# Nanobody recognition of a bacterial thioesterase domain

An arginine stood out on the β-strand surface of the target, a bacterial thioesterase domain-containing protein, among small hydrophobic side chains and other charged residues. A nanobody (VHH) designed against this surface was mutated in successive rounds, and each variant was compared with the parent, meaning the best design up to that point. All structures and binding outcomes described here were computed, and none was measured.

Target sequence: MKLADVEPGRAVWELVPAEQHYNPIGVAHAGIAATLLDSAMACAVHSTLPAGKGYTTLEFKVNLVRGVTLKSGLVRAVAQVVHAGKSTATAEGRLEDASGALYAHASTTCIILG

Starting nanobody: EVQLVESGGGQVETGGSLRLSCQASGSVSSIYSMAWFRQRPGKEREFVATIYRRSGSTTYGSSVKGRFTISRDNAKSTVYLQMNSLKPEDTAVYYCYAWLGRGTSWGQGTQVTVSS

Structure prediction before any mutation:
Amino acid sequence: MKLADVEPGRAVWELVPAEQHYNPIGVAHAGIAATLLDSAMACAVHSTLPAGKGYTTLEFKVNLVRGVTLKSGLVRAVAQVVHAGKSTATAEGRLEDASGALYAHASTTCIILG
Amino acid sequence: EVQLVESGGGQVETGGSLRLSCQASGSVSSIYSMAWFRQRPGKEREFVATIYRRSGSTTYGSSVKGRFTISRDNAKSTVYLQMNSLKPEDTAVYYCYAWLGRGTSWGQGTQVTVSS
Repeated sequence: MKLADVEPGRAVWELVPAEQHYNPIGVAHAGIAATLLDSAMACAVHSTLPAGKGYTTLEFKVNLVRGVTLKSGLVRAVAQVVHAGKSTATAEGRLEDASGALYAHASTTCIILG
Repeated sequence: EVQLVESGGGQVETGGSLRLSCQASGSVSSIYSMAWFRQRPGKEREFVATIYRRSGSTTYGSSVKGRFTISRDNAKSTVYLQMNSLKPEDTAVYYCYAWLGRGTSWGQGTQVTVSS
């Protein structure tokens, strides 16, 4: 999985599923969706911060809607900042395939450090 | 709205090369990424390669990695697929695709036939 695009307050992470992403019974790990969304939302928050400021995740929730499989092909986690305050930031993300089918969505709250 | 027109398809022998082109028109500033998908006989449409307009980031499907190269010319709103070391399994209709964030656009497809 990798960062595919970023702009202030928005990030795109993507993955092409492969066999190493699946458990021994052939079902994609739920953690793959969570990791993609967490990374995208964190990057979206980080992209709004001035140099020298950091962040840490206070809370993160993922709603799994559809399992990622080898047949999903390219999947994208697109995240956007919802609120960027002095002490906190929030972001949301959606994980979709090329057709626009929804696999998961998430939200996060980050504490701004520095 | 974005319209996509593919070209460059055709027939080639095993081991040969082809270069596909896809020109975008219309609201091209709305495009985040362009990609190629293909549909092999009797199979579902599958991902081949993508390139992001702003970052230039590329990603390839496992069956074409190392043999195919996606590239772009943003000034011409055009993406290319250089296909080398072609195999009969690469015979398919190749579709250009544009991702607009909240929407997508597909080309009509161009046939690539790789003969033994």

Residues were numbered sequentially along each chain, without an antibody numbering scheme.

The arginine was the target's Arg76. In the starting model, the binder's CDR1 reached this residue and the target's Arg10, while CDR2 lay against the target's N-terminal residues, Val12 and Glu14. CDR3 covered the target's Val12, Arg76, Val78 and Ala98. Two framework residues of the binder also met target loops, with Phe37 against Ala98 and Phe47 against Val16 and Leu74.

## Around the target's Arg76

Round 1 made the CDR3 mutation Tyr97→Leu. The tyrosine had rested against the target's Ala98 and hydrogen-bonded to its backbone. In the variant, predicted recognition of the target was essentially intact. Leucine only grazed Ala98, and the hydrogen bond from the binder's Ser33 to the target's Arg76 also disappeared, which suggested that neither hydrogen bond was essential. With no gain from the mutation, the parent kept Tyr97.

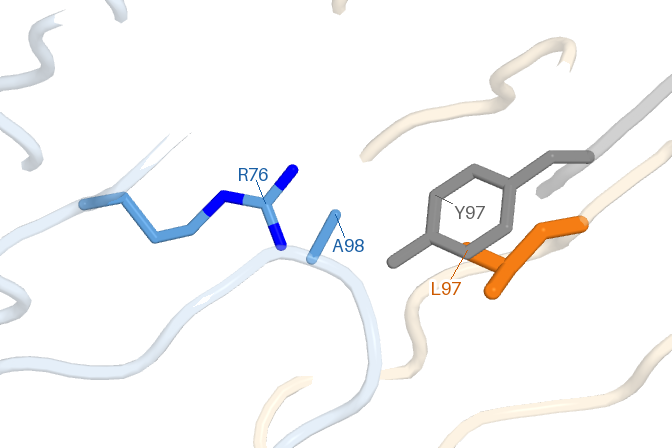
Tyr97→Leu beside Arg76 and Ala98, with the old side chain in gray, the new one in orange and the target's residues in blue. Throughout, dashed lines are the polar contacts of just the one model drawn; the text goes by what most predictions agree on, which may be fewer bonds.

Round 2 introduced Ser33→Thr in CDR1, where the serine had hydrogen-bonded to the target's Arg76. This variant was predicted to be a much weaker binder than the parent, and it could not be placed reliably on the target. Threonine retains a hydroxyl but adds a methyl branch, which may have crowded its neighbours or altered the loop's shape.

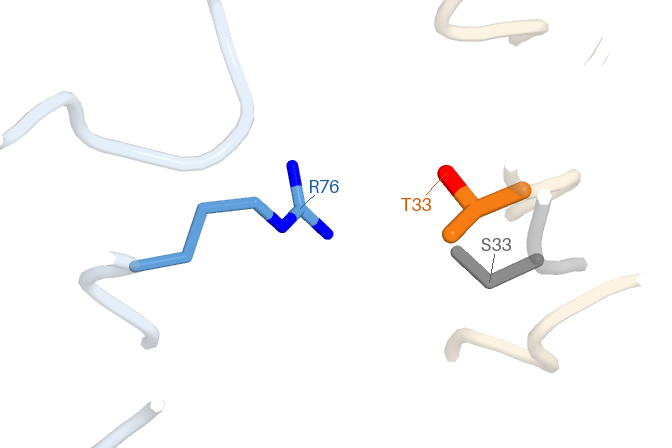
Ser33→Thr with the target's Arg76.

Round 3 tested Tyr52→Leu in CDR2. The tyrosine had lain against the target's Ala4, Asp5, Val12 and Glu14, with hydrogen bonds to Glu14 and Arg76. With leucine, the binder appeared in the model to hold the target far less tightly, and no dependable pose emerged. Leucine offers neither a flat ring nor a hydroxyl, so it probably could not serve both the nonpolar and the charged parts of this patch.

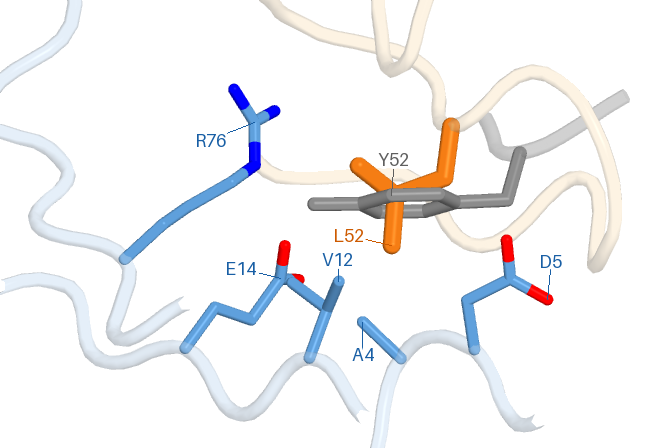
Tyr52→Leu among the target's Ala4, Asp5, Val12, Glu14 and Arg76.

Round 4 used Ser33→Ala, removing the hydroxyl that had bonded to the target's Arg76. Edited in this way, the binder was expected to bind much less strongly, and its position on the target became uncertain. The lost bond alone was a poor explanation, since threonine had kept a hydroxyl and the Tyr97→Leu variant had shed the same bond at no evident cost. Serine's small size and polarity may have mattered together, perhaps in shaping CDR1. The starting design remained the parent.

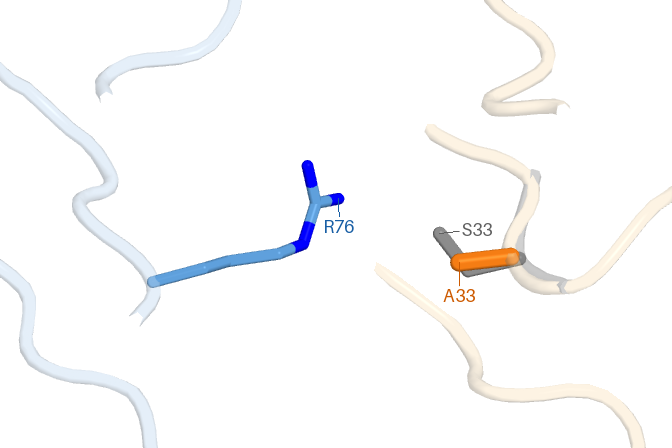
Ser33→Ala near the target's Arg76, with the variant laid onto the parent's pose.

## The flanks of CDR2 and the CDR3 tryptophan

Round 5 made the CDR2 mutation Thr59→Asn. The threonine had formed hydrogen bonds with the target's Lys2 and Glu14. The variant outperformed the parent in predicted binding. Asparagine gave up the bond to Lys2, kept one to Glu14 and came to rest against the target's Val16. Its amide reaches farther than the threonine hydroxyl and may have met the glutamate at a better angle. This variant became the parent, and Asn59 was carried forward.

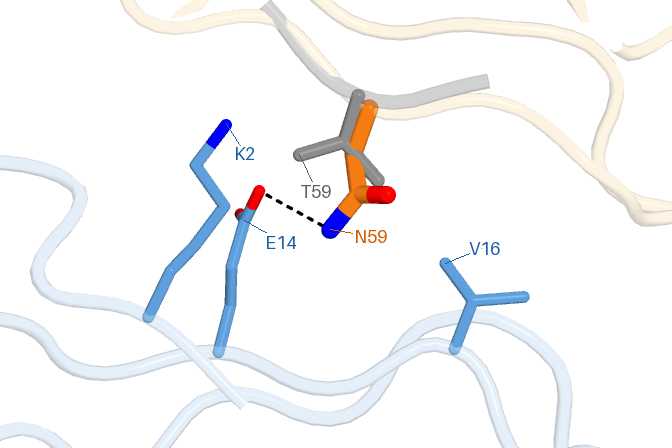
Thr59→Asn with the target's Lys2, Glu14 and Val16.

Round 6 introduced Arg54→Leu in CDR2. In the new parent, the arginine had lain along the target's Glu7 and hydrogen-bonded to the backbone of its Val6. Predicted binding deteriorated after this mutation. Leucine made no lasting contact with the target. The target's Asp5 and Glu7 made this edge acidic, so a long, positively charged hydrogen-bond donor probably suited it better than a shorter hydrocarbon. Arg54 was retained.

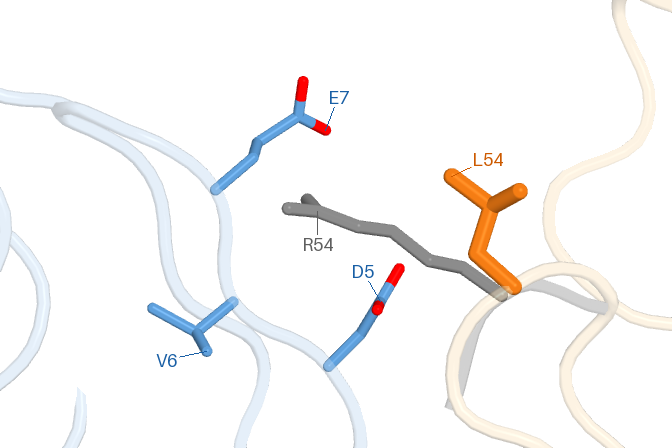
Arg54→Leu beside the target's Asp5, Val6 and Glu7.

Round 7 tested Trp99→Gln in CDR3, where the indole had covered the target's Val12, Arg76 and Val78. In the glutamine variant, predicted recognition was far poorer, and the model gave no trustworthy arrangement of the two proteins. A broad aromatic ring can bury valines while lying against an arginine side chain. A narrow, polar glutamine probably left much of that surface uncovered.

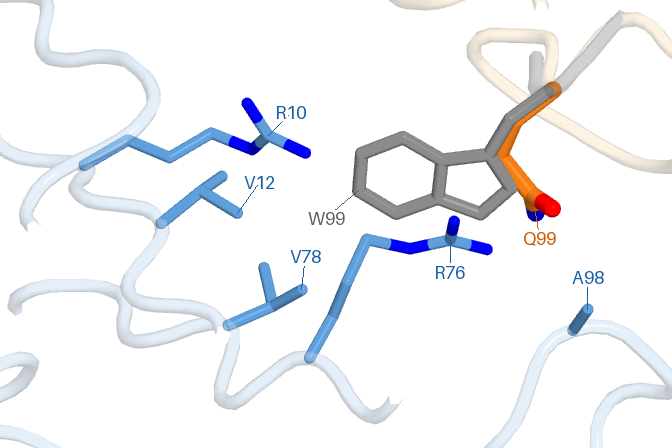
Trp99→Gln laid onto the parent's pose, with the target's Arg10, Val12, Arg76, Val78 and Ala98.

Round 8 made Trp99→Tyr, placing a different aromatic residue at the position that had covered the same valines and Arg76. This variant was computed to be a much weaker binder than the parent, again without a reliable pose. Aromatic character alone was therefore not enough in the predictions. The glutamine and tyrosine results together suggested a need for the size and shape of the fused indole rings, and Trp99 stayed.

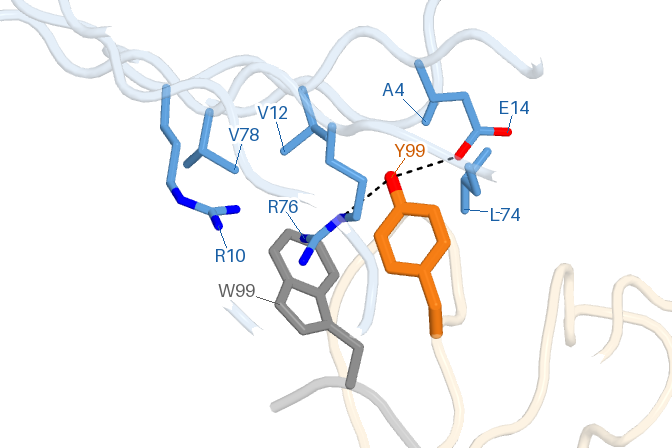
Trp99→Tyr with nearby target residues, including Val12, Arg76 and Val78.

## CDR2 against the N-terminal residues and Glu14

Round 9 introduced Arg54→Tyr, replacing the side chain that had contacted the target's Glu7 and the Val6 backbone. With tyrosine, the binder appeared in the calculation to bind far less tightly. Yet the new residue lay against the target's Asp5 and Glu7, hydrogen-bonding to Asp5 through its backbone and also to Glu7. The binder's Ser55 gained hydrogen bonds to Asp5, and its Tyr52 gained packing against Arg76.

These added contacts did not explain the result. Both tyrosine and leucine removed a positive charge from beside an acidic edge, which may have been their shared cost, although it left open why tyrosine fared so much worse.

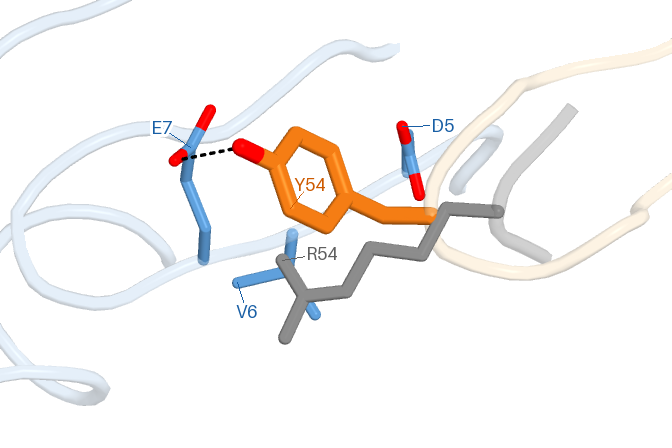
Arg54→Tyr beside the target's Asp5, Val6 and Glu7.

Round 10 tested Tyr52→Trp. In the current parent, the tyrosine still touched the target's Ala4, Asp5, Val12 and Glu14, but hydrogen-bonded only to Glu14. Given the larger ring, the binder was expected to bind much less strongly, and no convincing complex was obtained. The indole may have been too wide for the space, and its NH would not sit where the tyrosine hydroxyl had.

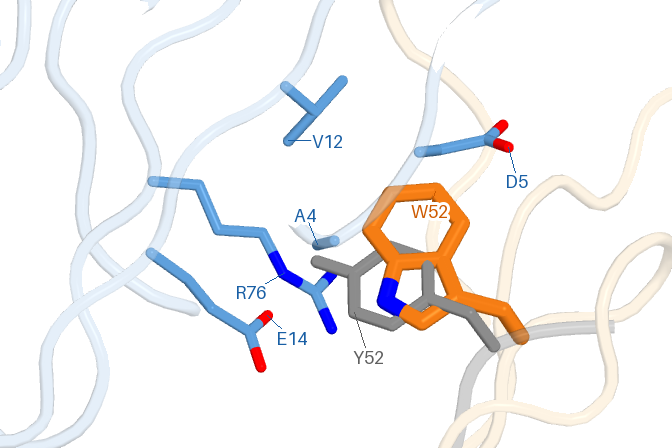
Tyr52→Trp among the target's Ala4, Asp5, Val12, Glu14 and Arg76.

Round 11 made the CDR2 mutation Ser55→Tyr. The serine had hydrogen-bonded to the backbone of the target's Ala4. The variant fell far short of the parent in predicted binding. Tyrosine merely brushed the target's Asp5 and Val6, and the bond to Ala4 was gone. A short serine can bond to a strand's backbone at close range, whereas the tyrosine ring probably carried its hydroxyl too far away.

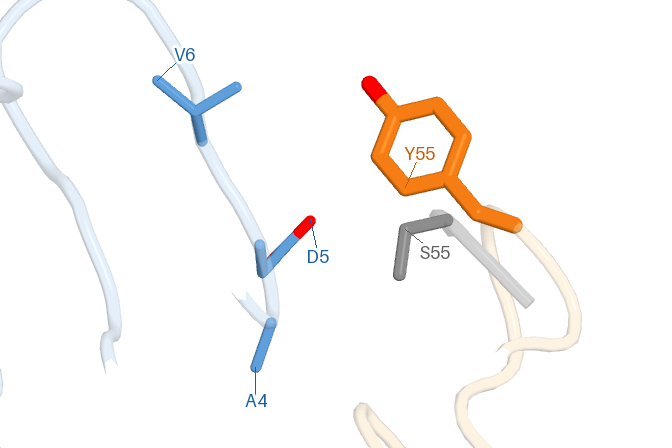
Ser55→Tyr next to the target's Ala4, Asp5 and Val6.

Round 12 introduced Tyr52→Asn, putting a small amide in place of the ring that had stretched between the target's Ala4, Asp5, Val12 and Glu14. Computed binding deteriorated sharply, and the binder's placement was unreliable. Asparagine can donate hydrogen bonds, but it was probably too short to reach Glu14 from this position while also covering Ala4 and Val12.

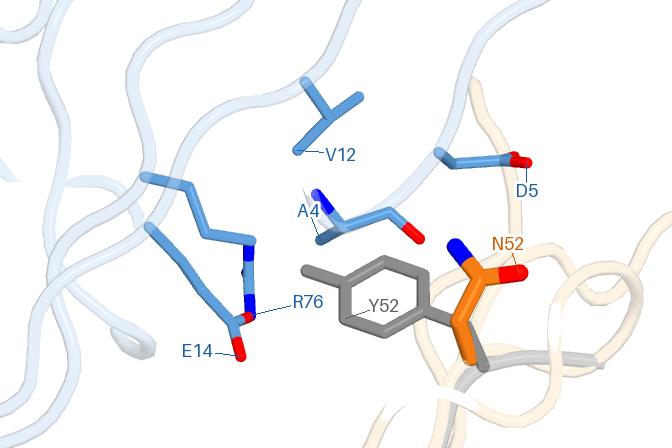
Tyr52→Asn laid onto the parent's pose, with the target's Ala4, Asp5, Val12, Glu14 and Arg76.

Round 13 used Tyr52→Ser, which kept a hydroxyl like the one bonded to the target's Glu14 but removed the ring beneath it. In this variant, modelled recognition was far poorer, with no well-defined pose. The ring had probably acted both as a packing surface and as a rigid spacer that delivered the hydroxyl to the glutamate, and serine could supply neither.

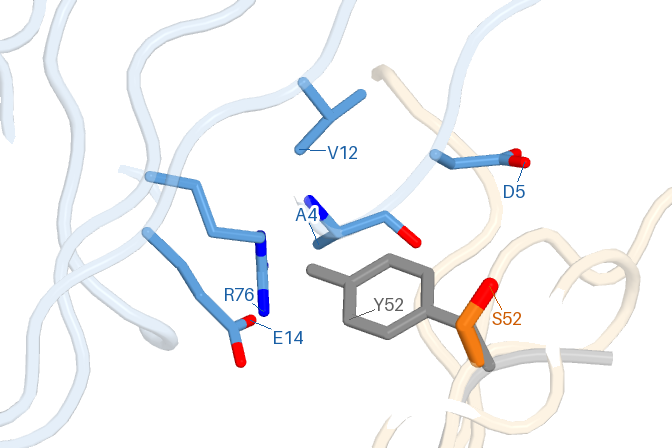
Tyr52→Ser laid onto the parent's pose, with the target's Ala4, Asp5, Val12, Glu14 and Arg76.

Round 14 tested Ser55→Pro at the position that had bonded to the target's Ala4 backbone. The proline variant was predicted to be a much weaker binder than the parent and could not be positioned with any certainty. Proline has no hydrogen-bond donor and restricts the backbone, so it may also have distorted the CDR2 turn. Both replacements at this position were consistent with a need for a small donor close to the strand, and Ser55 was kept.

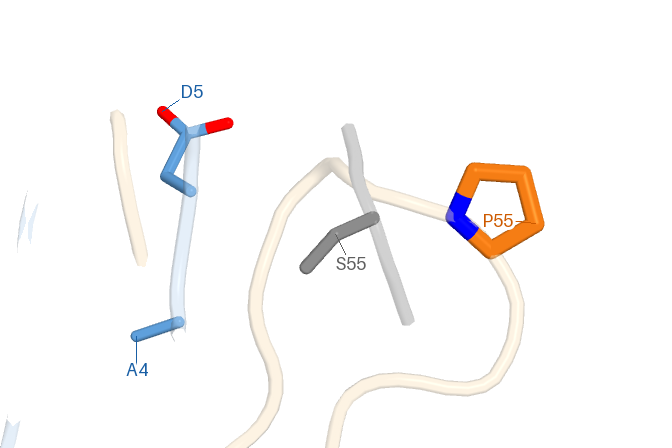
Ser55→Pro next to the target's Ala4 and Asp5.

Round 15 made Tyr52→His, substituting a smaller polar ring for the one that had packed on the target's Ala4, Asp5 and Val12 and bonded to Glu14. With histidine, the binder appeared in the model to bind far less tightly, and its pose was unresolved. Histidine is flat and can donate a hydrogen bond, but it lacks tyrosine's reach. Across all the substitutions here, the likeliest reading was that only tyrosine combined the necessary width, length and terminal donor. The Thr59→Asn design remained the parent.

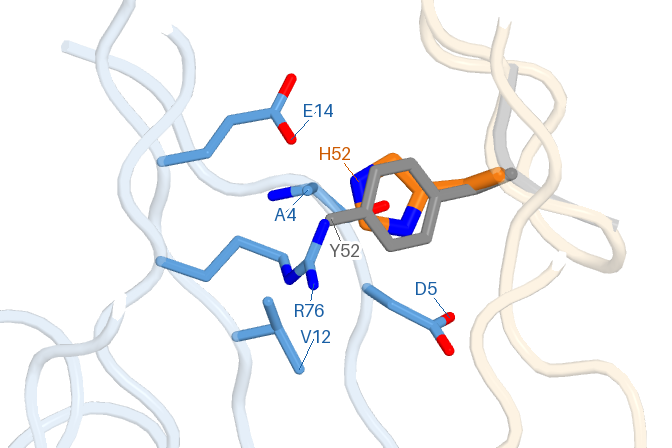
Tyr52→His laid onto the parent's pose, with the target's Ala4, Asp5, Val12, Glu14 and Arg76.

## CDR1 and the target's Arg10

Round 16 introduced Tyr32→Glu in CDR1, where the tyrosine had leaned on the target's Arg10. With this mutation, the binder was expected to bind more strongly than the parent. Glutamate formed a salt bridge with Arg10, although it also came close to the like charge of the target's Asp5, and the binder's Tyr52 lost its packing against Asp5. The ion pair probably outweighed these costs, helped perhaps by the binder's Arg54, which formed salt bridges with the target's Asp5 and Glu7 in this model. Glu32 was adopted.

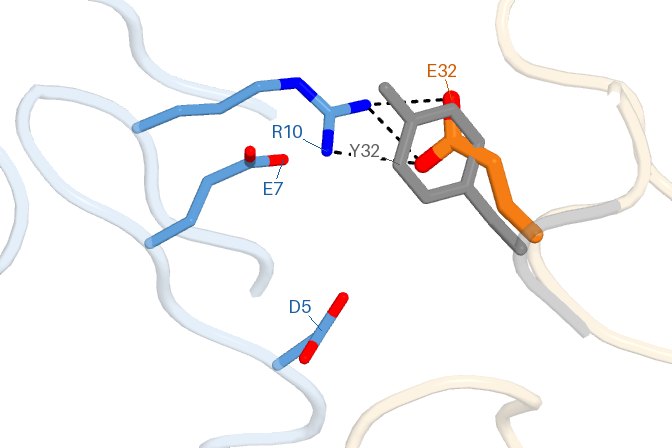
Tyr32→Glu with the target's Asp5, Glu7 and Arg10.

## The whole interface

The best design overall carried Tyr32→Glu and Thr59→Asn. Its predicted binding was far better than that of the starting nanobody, and its interface was modelled with confidence.

Final nanobody: EVQLVESGGGQVETGGSLRLSCQASGSVSSIESMAWFRQRPGKEREFVATIYRRSGSTNYGSSVKGRFTISRDNAKSTVYLQMNSLKPEDTAVYYCYAWLGRGTSWGQGTQVTVSS

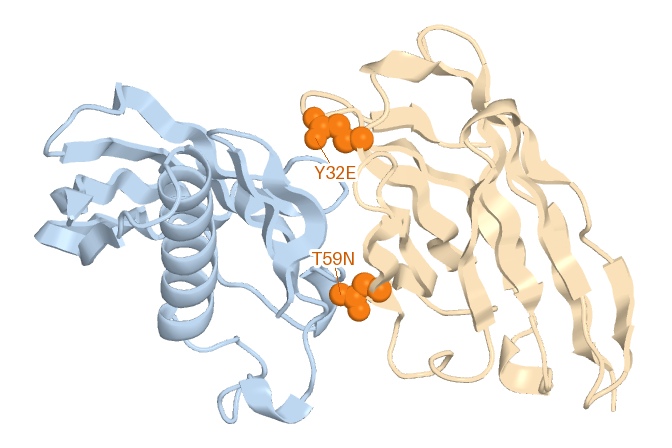
The whole final complex, with the target in pale blue, the binder in pale orange and the mutated side chains Glu32 and Asn59 as orange spheres.

The predictions favored two closely fitted aromatic residues at the centre of the binder's interface. Trp99 covered the target's Val12, Arg76 and Val78, while Tyr52 lay on Ala4 and Val12 and bonded to Glu14. Every replacement tried at either position was strongly disfavored, including other aromatics.

Around this core, the predictions favored polar residues matched to their target partners: an acid at position 32 for Arg10, arginine at 54 for Asp5 and Glu7, serine at 55 for the Ala4 backbone, and asparagine at 59 for Glu14. Serine was also preferred at 33, although its bond to Arg76 was absent from the final model. Position 97 tolerated leucine in the starting design. The binder's Phe37 and Phe47 kept their contacts with target loops but were never mutated, so their importance was untested.

The changes to avoid, according to these predictions, were reshaping either central aromatic, removing the positive charge at 54, putting bulk or proline at 55, and making even small substitutions at 33.